The target was the teicoplanin resistance associated membrane protein TcaA of Staphylococcus aureus.

Target sequence: MKNKLIEFFAGYSLANNAAFNQSDFDFVSSYIKKGSSFYDDVKKRVSKGSLMMISSPQIIDAEKHGDKITATVRLINENGKQVDKEYELEQGSQDRLQLIKTSEK

Starting nanobody, numbered sequentially along its chain: EVQLVESGGGVVQPGGSLRLSCVASRITISGDSMAWYRQTPGNQRDWLATIQPSGSTLYADSVKGRFTVSRDNAKNTVYLQMNSLRPEDTALYYCRDMIRFYWGQGTLVTVSS

The two are predicted to dock like this:
């Protein structure tokens, strides 16, 4: 599980930053479950240029509860500061992982 | 069983071109972010390029301008066009589904002087 999350957040961080740098939500859209609050929030932030950047993601902790995964991710944000963010992911059919929610500590 | 099968690898001279294909079976990849990686012996797999369902693309600096990723959703296939190949491009090339974590078996590209 932890290795899948490491690879997921490596891919997601690149896609997220491209979405903001190029003002194009489609770079990241497949990583986020459509219909979730996080999907709408990221889409709005990209459209408004309200930067949210992810550098050097590190999985600090993760728990699985059925089809839901909660991960604490240590990262460098758009201000160059190290922060811890909590993410919720949903595991769908055929091993699909998508983000559904983020929470700040 | 879900499979990603790469093909199109081979031996080519420096400056040459190859086109790699990755065909998916038992999943539909049209809604998924797909990527190409490569690996040399004793090293981690290196990310090269990603293509989104929309067709948007992103490239590693080492291949930007030389490699082009594309997709044909009707054929459930992703492509990597590799131009101006160099000896350092010699590697095992993999495609990957970025949200389901499937890897192919790889296809070998050898660029020899």
């Amino acid at each position: 599980m932890k290795n899948k999350l490491i690879e997921f957040f490596a891919g997601y961080s690149l896609a997220n930053n491209a979405a903001f740098n190029q003002s194009d939500f489609d770079f990241v859209s497949s990583y986020i479950k459509k219909g979730s609050s996080f999907y709408d929030d990221v889409k709005k932030r990209v459209s408004k240029g309200s930067l949210m950047m992810i550098s050097s993601p590190q999985i600090i902790d993760a728990e699985k509860h059925g089809d839901k995964i909660t991960a604490t991710v240590r990262l460098i944000n758009e201000n160059g500061k190290q922060v811890d963010k909590e993410y919720e992911l949903e595991q769908g059919s055929q091993d699909r992982l998508q983000l559904i929610k983020t929470s700040e500590k | 069983e879900v499979q990603l099968v790469e093909s199109g690898g081979g031996v080519v001279q420096p400056g040459g071109s190859l086109r790699l294909s990755c065909v998916a079976s038992r999943i539909t990849i049209s809604g998924d972010s797909m990527a190409w990686y490569r690996q040399t012996p004793g090293n981690q797999r290196d990310w090269l390029a990603t293509i989104q369902p929309s067709g948007s693309t992103l490239y590693a600096d080492s291949v930007k301008g030389r490699f082009t990723v594309s997709r044909d959703n009707a054929k459930n296939t992703v492509y990597l066009q590799m131009n101006s190949l160099r000896p350092e491009d010699t590697a095992l090339y993999y495609c990957r589904d970025m949200i389901r974590f499937y890897w192919g078996q790889g296809t070998l590209v050898t660029v020899s002087s």

All structures and binding effects described here were predicted by computation, not measured by experiment.

The first mutant combined S to D at position 54 with I to V at position 99. By the model, it was less likely to bind than the starting design, which remained the incumbent. S54 had rested against the target's D26, while I99 had lain against target Y31 and R96 and shared a backbone hydrogen bond with L97. The mutant could not be placed reliably. Repulsion between neighbouring aspartates was a plausible cause, though the two replacements were not separated.

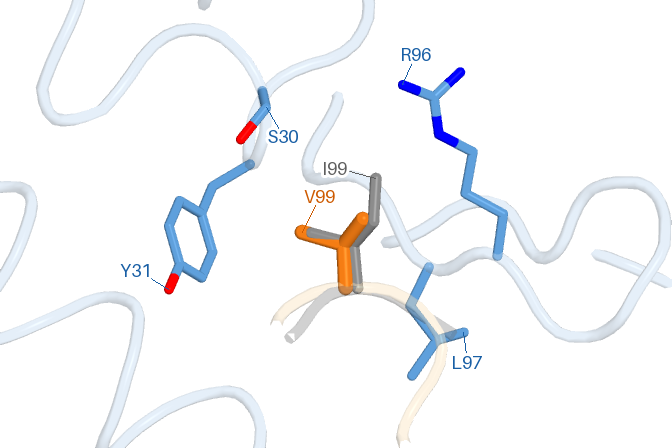
I to V at position 99 beside target S30, Y31, R96 and L97, with the old side chain gray, the new one orange and target residues blue. In every panel, a dashed line is a polar contact in that particular model; the description keeps to bonds found in a majority of the models.

Replacing P with L at position 53 also lowered the predicted likelihood of binding. The proline, in CDR2, had sat against the target's S30. No dependable structure emerged with leucine, which may have been too bulky or left the loop too flexible.

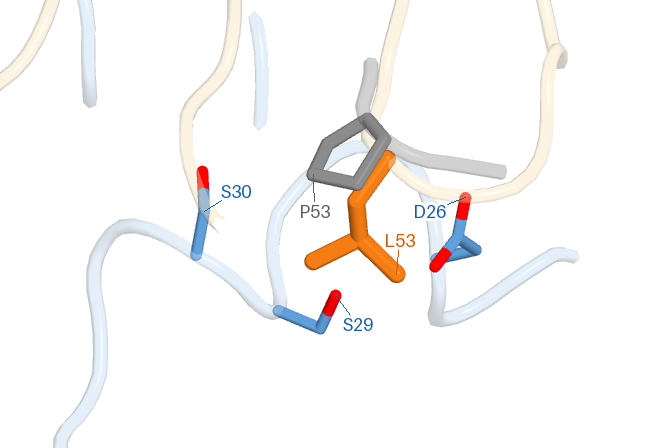
P to L at position 53, with target D26, S29 and S30.

The next mutant carried I to F at position 99 and R to Y at position 100, both in CDR3. The model judged it far less likely to bind. R100 had hydrogen-bonded to the backbone of target S93 and Q94, and had lain along target R96 despite their like charges. With the new arrangement uncertain, neither ring could be blamed alone.

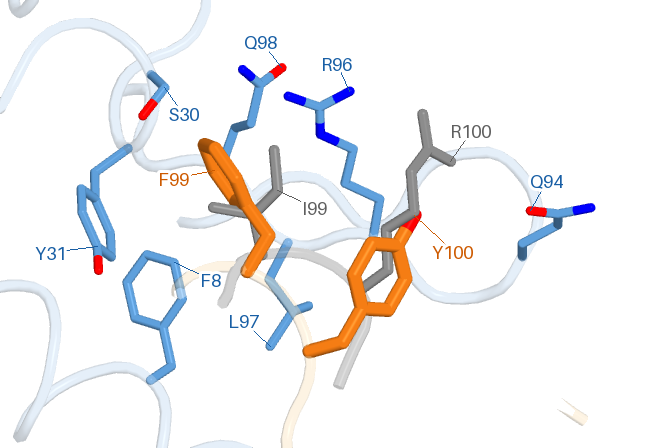
I to F at position 99 and R to Y at position 100, with target Y31, Q94, R96 and L97.

G to D at position 31, together with Y to F at position 102, left predicted binding about the same, and the incumbent stayed. D31 gained a backbone hydrogen bond to target R96. Lacking the tyrosine hydroxyl, F102 lost the hydrogen bonds to target Q94 and D95 and only grazed Q94. Gain and loss may have cancelled, or both may have mattered little.

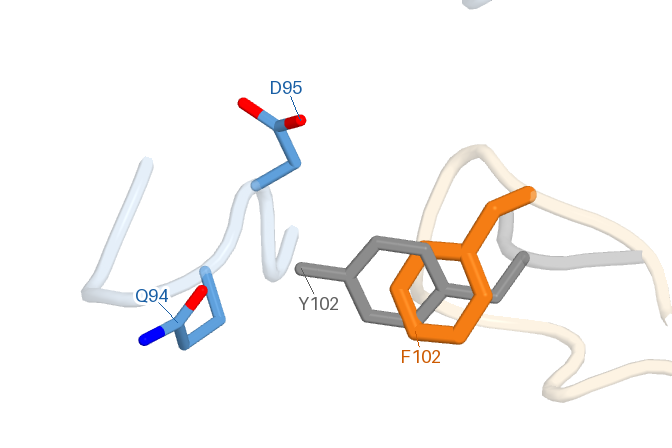
Y to F at position 102, with target Q94 and D95.

With S to V at position 33, the nanobody was less likely to bind in the model. This CDR1 serine had touched the target's Y31. The mutant's position on the target was unresolved, but the loss suggested that a branched, nonpolar side chain suited the site poorly.

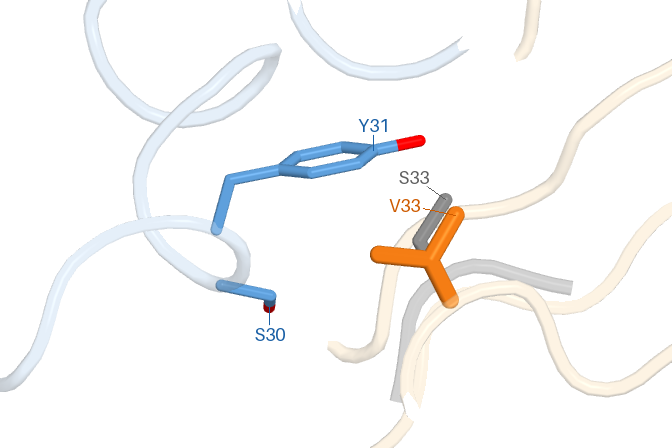
S to V at position 33, with target S30 and Y31.

R to L at position 100 made binding far less likely, by the model. No trustworthy complex was obtained. Leucine cannot donate the side-chain hydrogen bonds that arginine had offered the backbone of target S93 and Q94, which probably contributed.

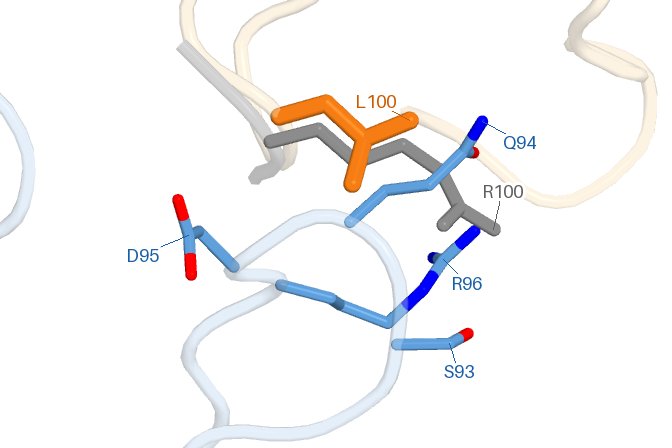
R to L at position 100, with target S93, Q94, D95 and R96.

Another mutant paired S to K at position 54 with I to V at position 99. It was predicted to be more likely to bind and became the incumbent. K54 stayed against target D26 and added a backbone hydrogen bond to it, and the binder's S56 also bonded to D26. V99 kept the isoleucine's contacts and touched target S30. Since the first mutant had the same valine, lysine evidently suited this acidic neighbourhood better than aspartate.

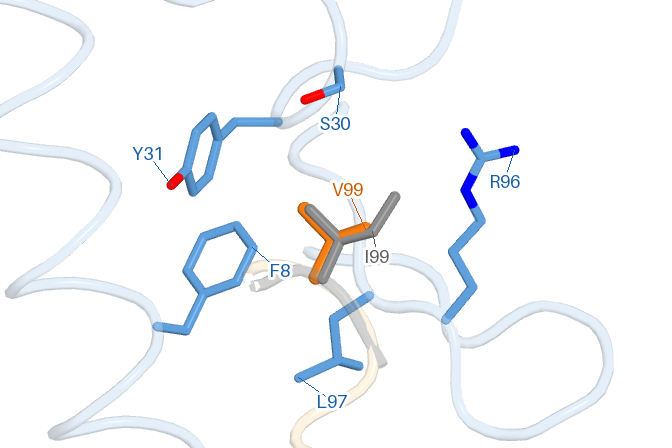
I to V at position 99, with target S30, Y31, R96 and L97.

The reversal, V to I at position 99, raised the modelled likelihood of binding further and was kept. The residue's partners were unchanged, so contacts did not readily explain the gain; the extra carbon may have filled the space better. Elsewhere the binder's G55 gained a backbone hydrogen bond to target D26, while contacts with target L14 lapsed. The previous improvement could now be credited to position 54.

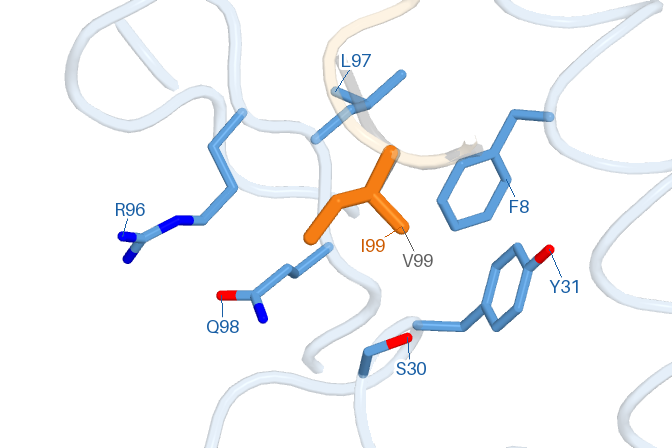
V to I at position 99, with target S30, Y31, R96 and L97.

Q to A at position 52 gave a mutant far more likely to bind, by the model, and it took over as the incumbent. Glutamine had touched target D26 and F27 and hydrogen-bonded to the F27 backbone; alanine touched only D26. However, the binder's S33 now bonded to target S30, and its framework W47 and CDR2 L58 regained target L14. Removing a long side chain apparently let the surrounding surfaces settle together, which outweighed the hydrogen bond given up.

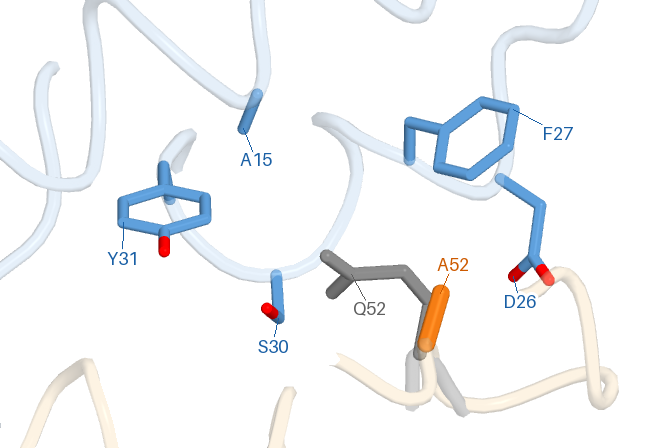
Q to A at position 52, with target D26, F27, S30 and Y31.

On this background, R to L at position 100 was less likely to bind in the model. Leucine lay against target Q94 and R96 but lost the hydrogen bond to the S93 backbone. Neither relief from the like charge nor a salt bridge gained between binder D32 and target R96 appeared to compensate.

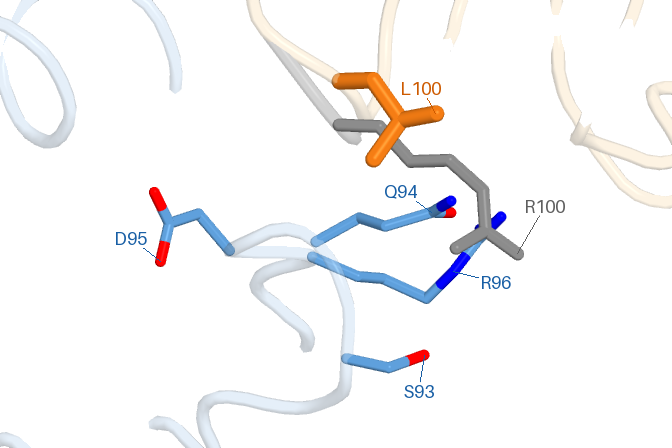
R to L at position 100, with target S93, Q94, D95 and R96.

S to V at position 33 was then combined with L to T at position 58. The predicted chance of binding fell sharply. V33 lost the serine's hydrogen bonds to target S30 and merely brushed F27 and Y31. T58 bonded to target Q22 and touched F27, but left the nonpolar patch of L14 and A18, as did the binder's W47. Valine had already been unfavourable alone, so threonine's share was unclear.

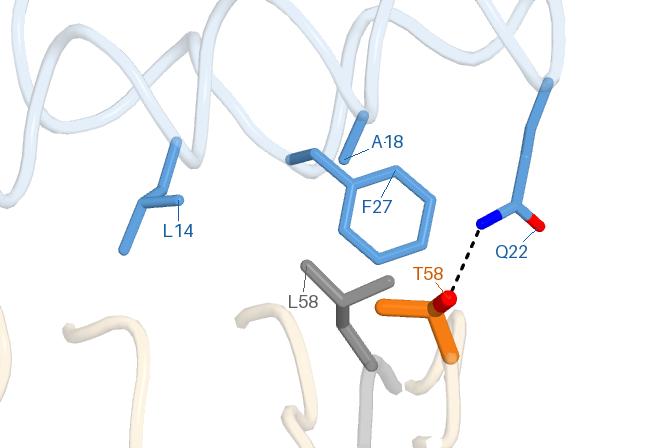
L to T at position 58, with target L14, A18, Q22 and F27.

F to H at position 101 made no appreciable difference to predicted binding and was not adopted. Phenylalanine had contacted target K4, E7, F8 and L97. Histidine kept K4 and E7 and hydrogen-bonded to E7, a polar gain that may have offset the loss of the nonpolar F8 and L97.

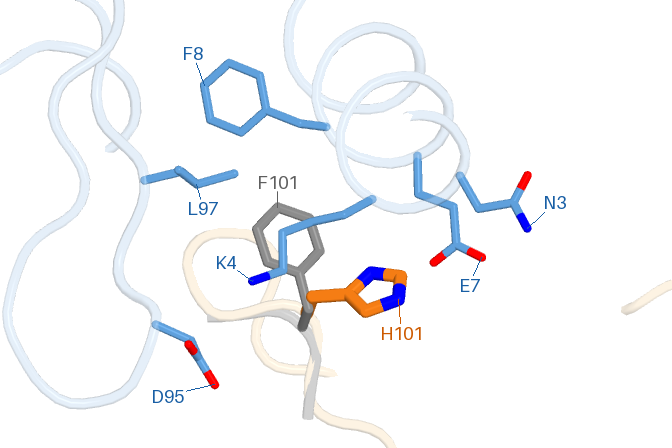
F to H at position 101, with target K4, E7, F8 and L97.

A mutant with S to L at position 33 and S to K at position 56 was far less likely to bind, according to the model. L33 traded the hydrogen bonds to target S30 for contact with F27 and Y31. K56 touched target D24 and F27 but lost the serine's bonds to D24 and D26, and the binder's G55 also let go of D26. Either replacement could have been responsible; complementary charge did not rescue the pair.

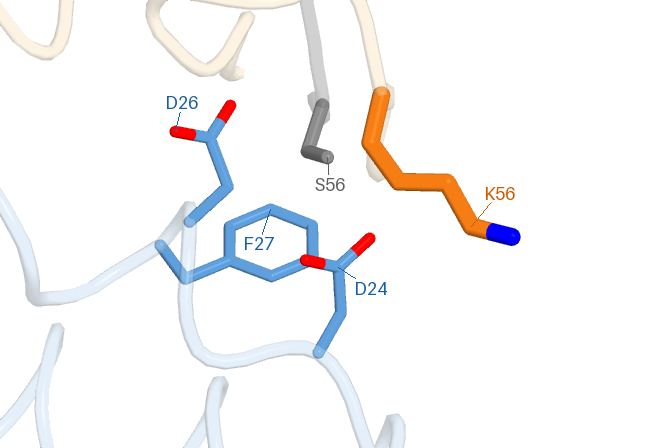
S to K at position 56, with target D24, D26 and F27.

After R to F at position 100, the model rated binding far less likely. Like leucine, phenylalanine rested on target Q94 and R96 without bonding to the S93 backbone. Binder I27, W47 and P53 also lost their contacts, suggesting that the ring disturbed the fit well beyond its own site.

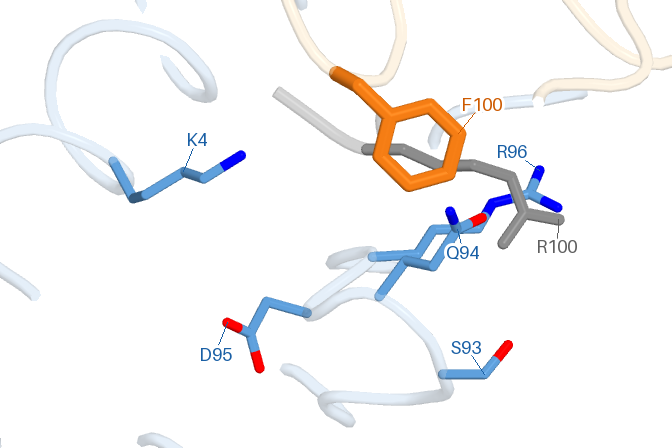
R to F at position 100, with target S93, Q94, D95 and R96.

P to Y at position 53 reduced the computed likelihood of binding. Tyrosine only skimmed target D26, S29 and S30, and the binder's S33 lost its hydrogen bonds to S30. As with leucine, a larger residue seemed a poor substitute for the compact proline.

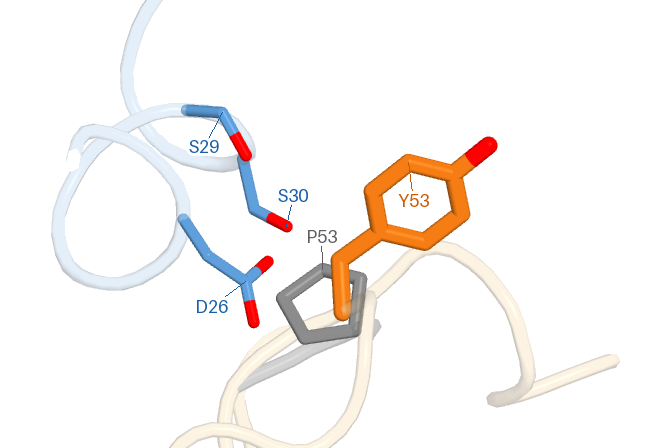
P to Y at position 53, with target D26, S29 and S30.

With R to N at position 96 of the binder, the modelled chance of binding was essentially unchanged, and the incumbent stood. The salt bridge to target E7 disappeared and asparagine found no lasting partner, although binder R100 regained a bond to the target's Q94 backbone. The salt bridge therefore seemed dispensable.

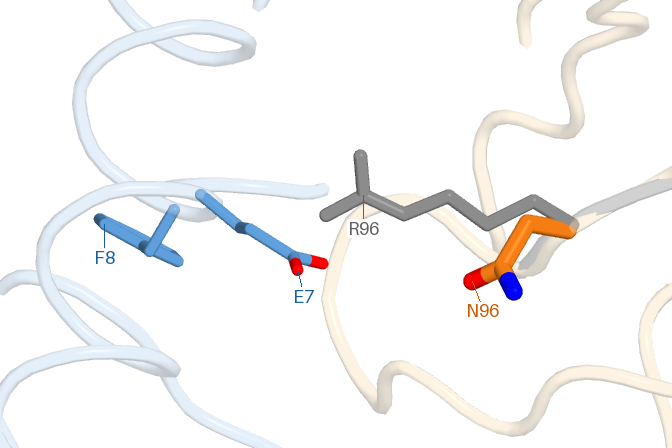
R to N at binder position 96, with target E7 and F8.

K to G at position 54 was about as likely to bind as the incumbent, by the model, and did not displace it. Glycine lost the side-chain contact with target D26 but kept the backbone hydrogen bond. That bond, rather than the positive charge, was probably what mattered here.

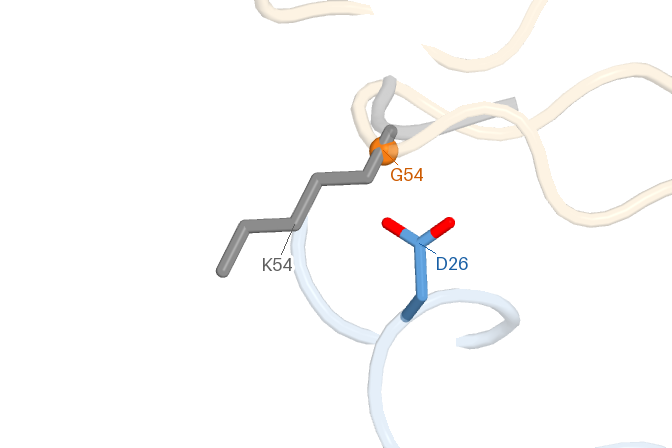
K to G at position 54, with target D26.

The best design thus carried Q to A at position 52 and S to K at position 54. Its interface was predicted with confidence, and by the model it was far more likely to bind than the starting nanobody.

Final sequence: EVQLVESGGGVVQPGGSLRLSCVASRITISGDSMAWYRQTPGNQRDWLATIAPKGSTLYADSVKGRFTVSRDNAKNTVYLQMNSLRPEDTALYYCRDMIRFYWGQGTLVTVSS

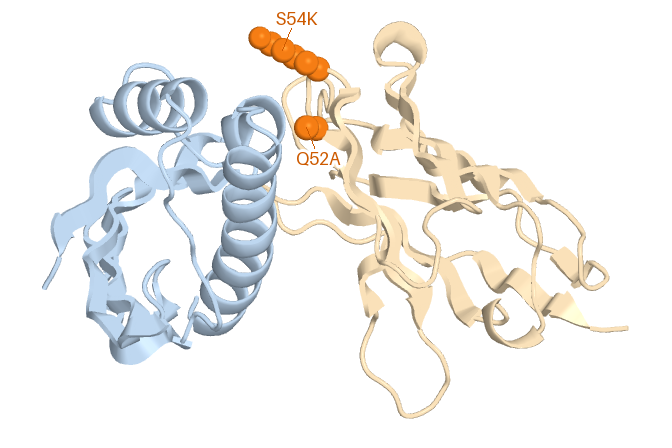
The final complex, with the target pale blue, the binder pale orange and the side chains that differ from the start as orange spheres.

The predictions favoured a binder with small residues facing the target's D24 to Y31 stretch: alanine at position 52, proline at 53, and hydrogen-bonding serines at 33 and 56, although S56 was never tested alone. Position 54 accepted lysine or glycine, each bonding to target D26 through the backbone. In CDR3, the model preferred isoleucine to valine at 99, and arginine at 100 to reach the target's backbone at S93. Binder W47 and L58 covered target L14, while position 101 tolerated histidine and position 96 asparagine. The predictions argued against bulk at 52 or 53, nonpolar side chains at 33 or 100, and aspartate at 54.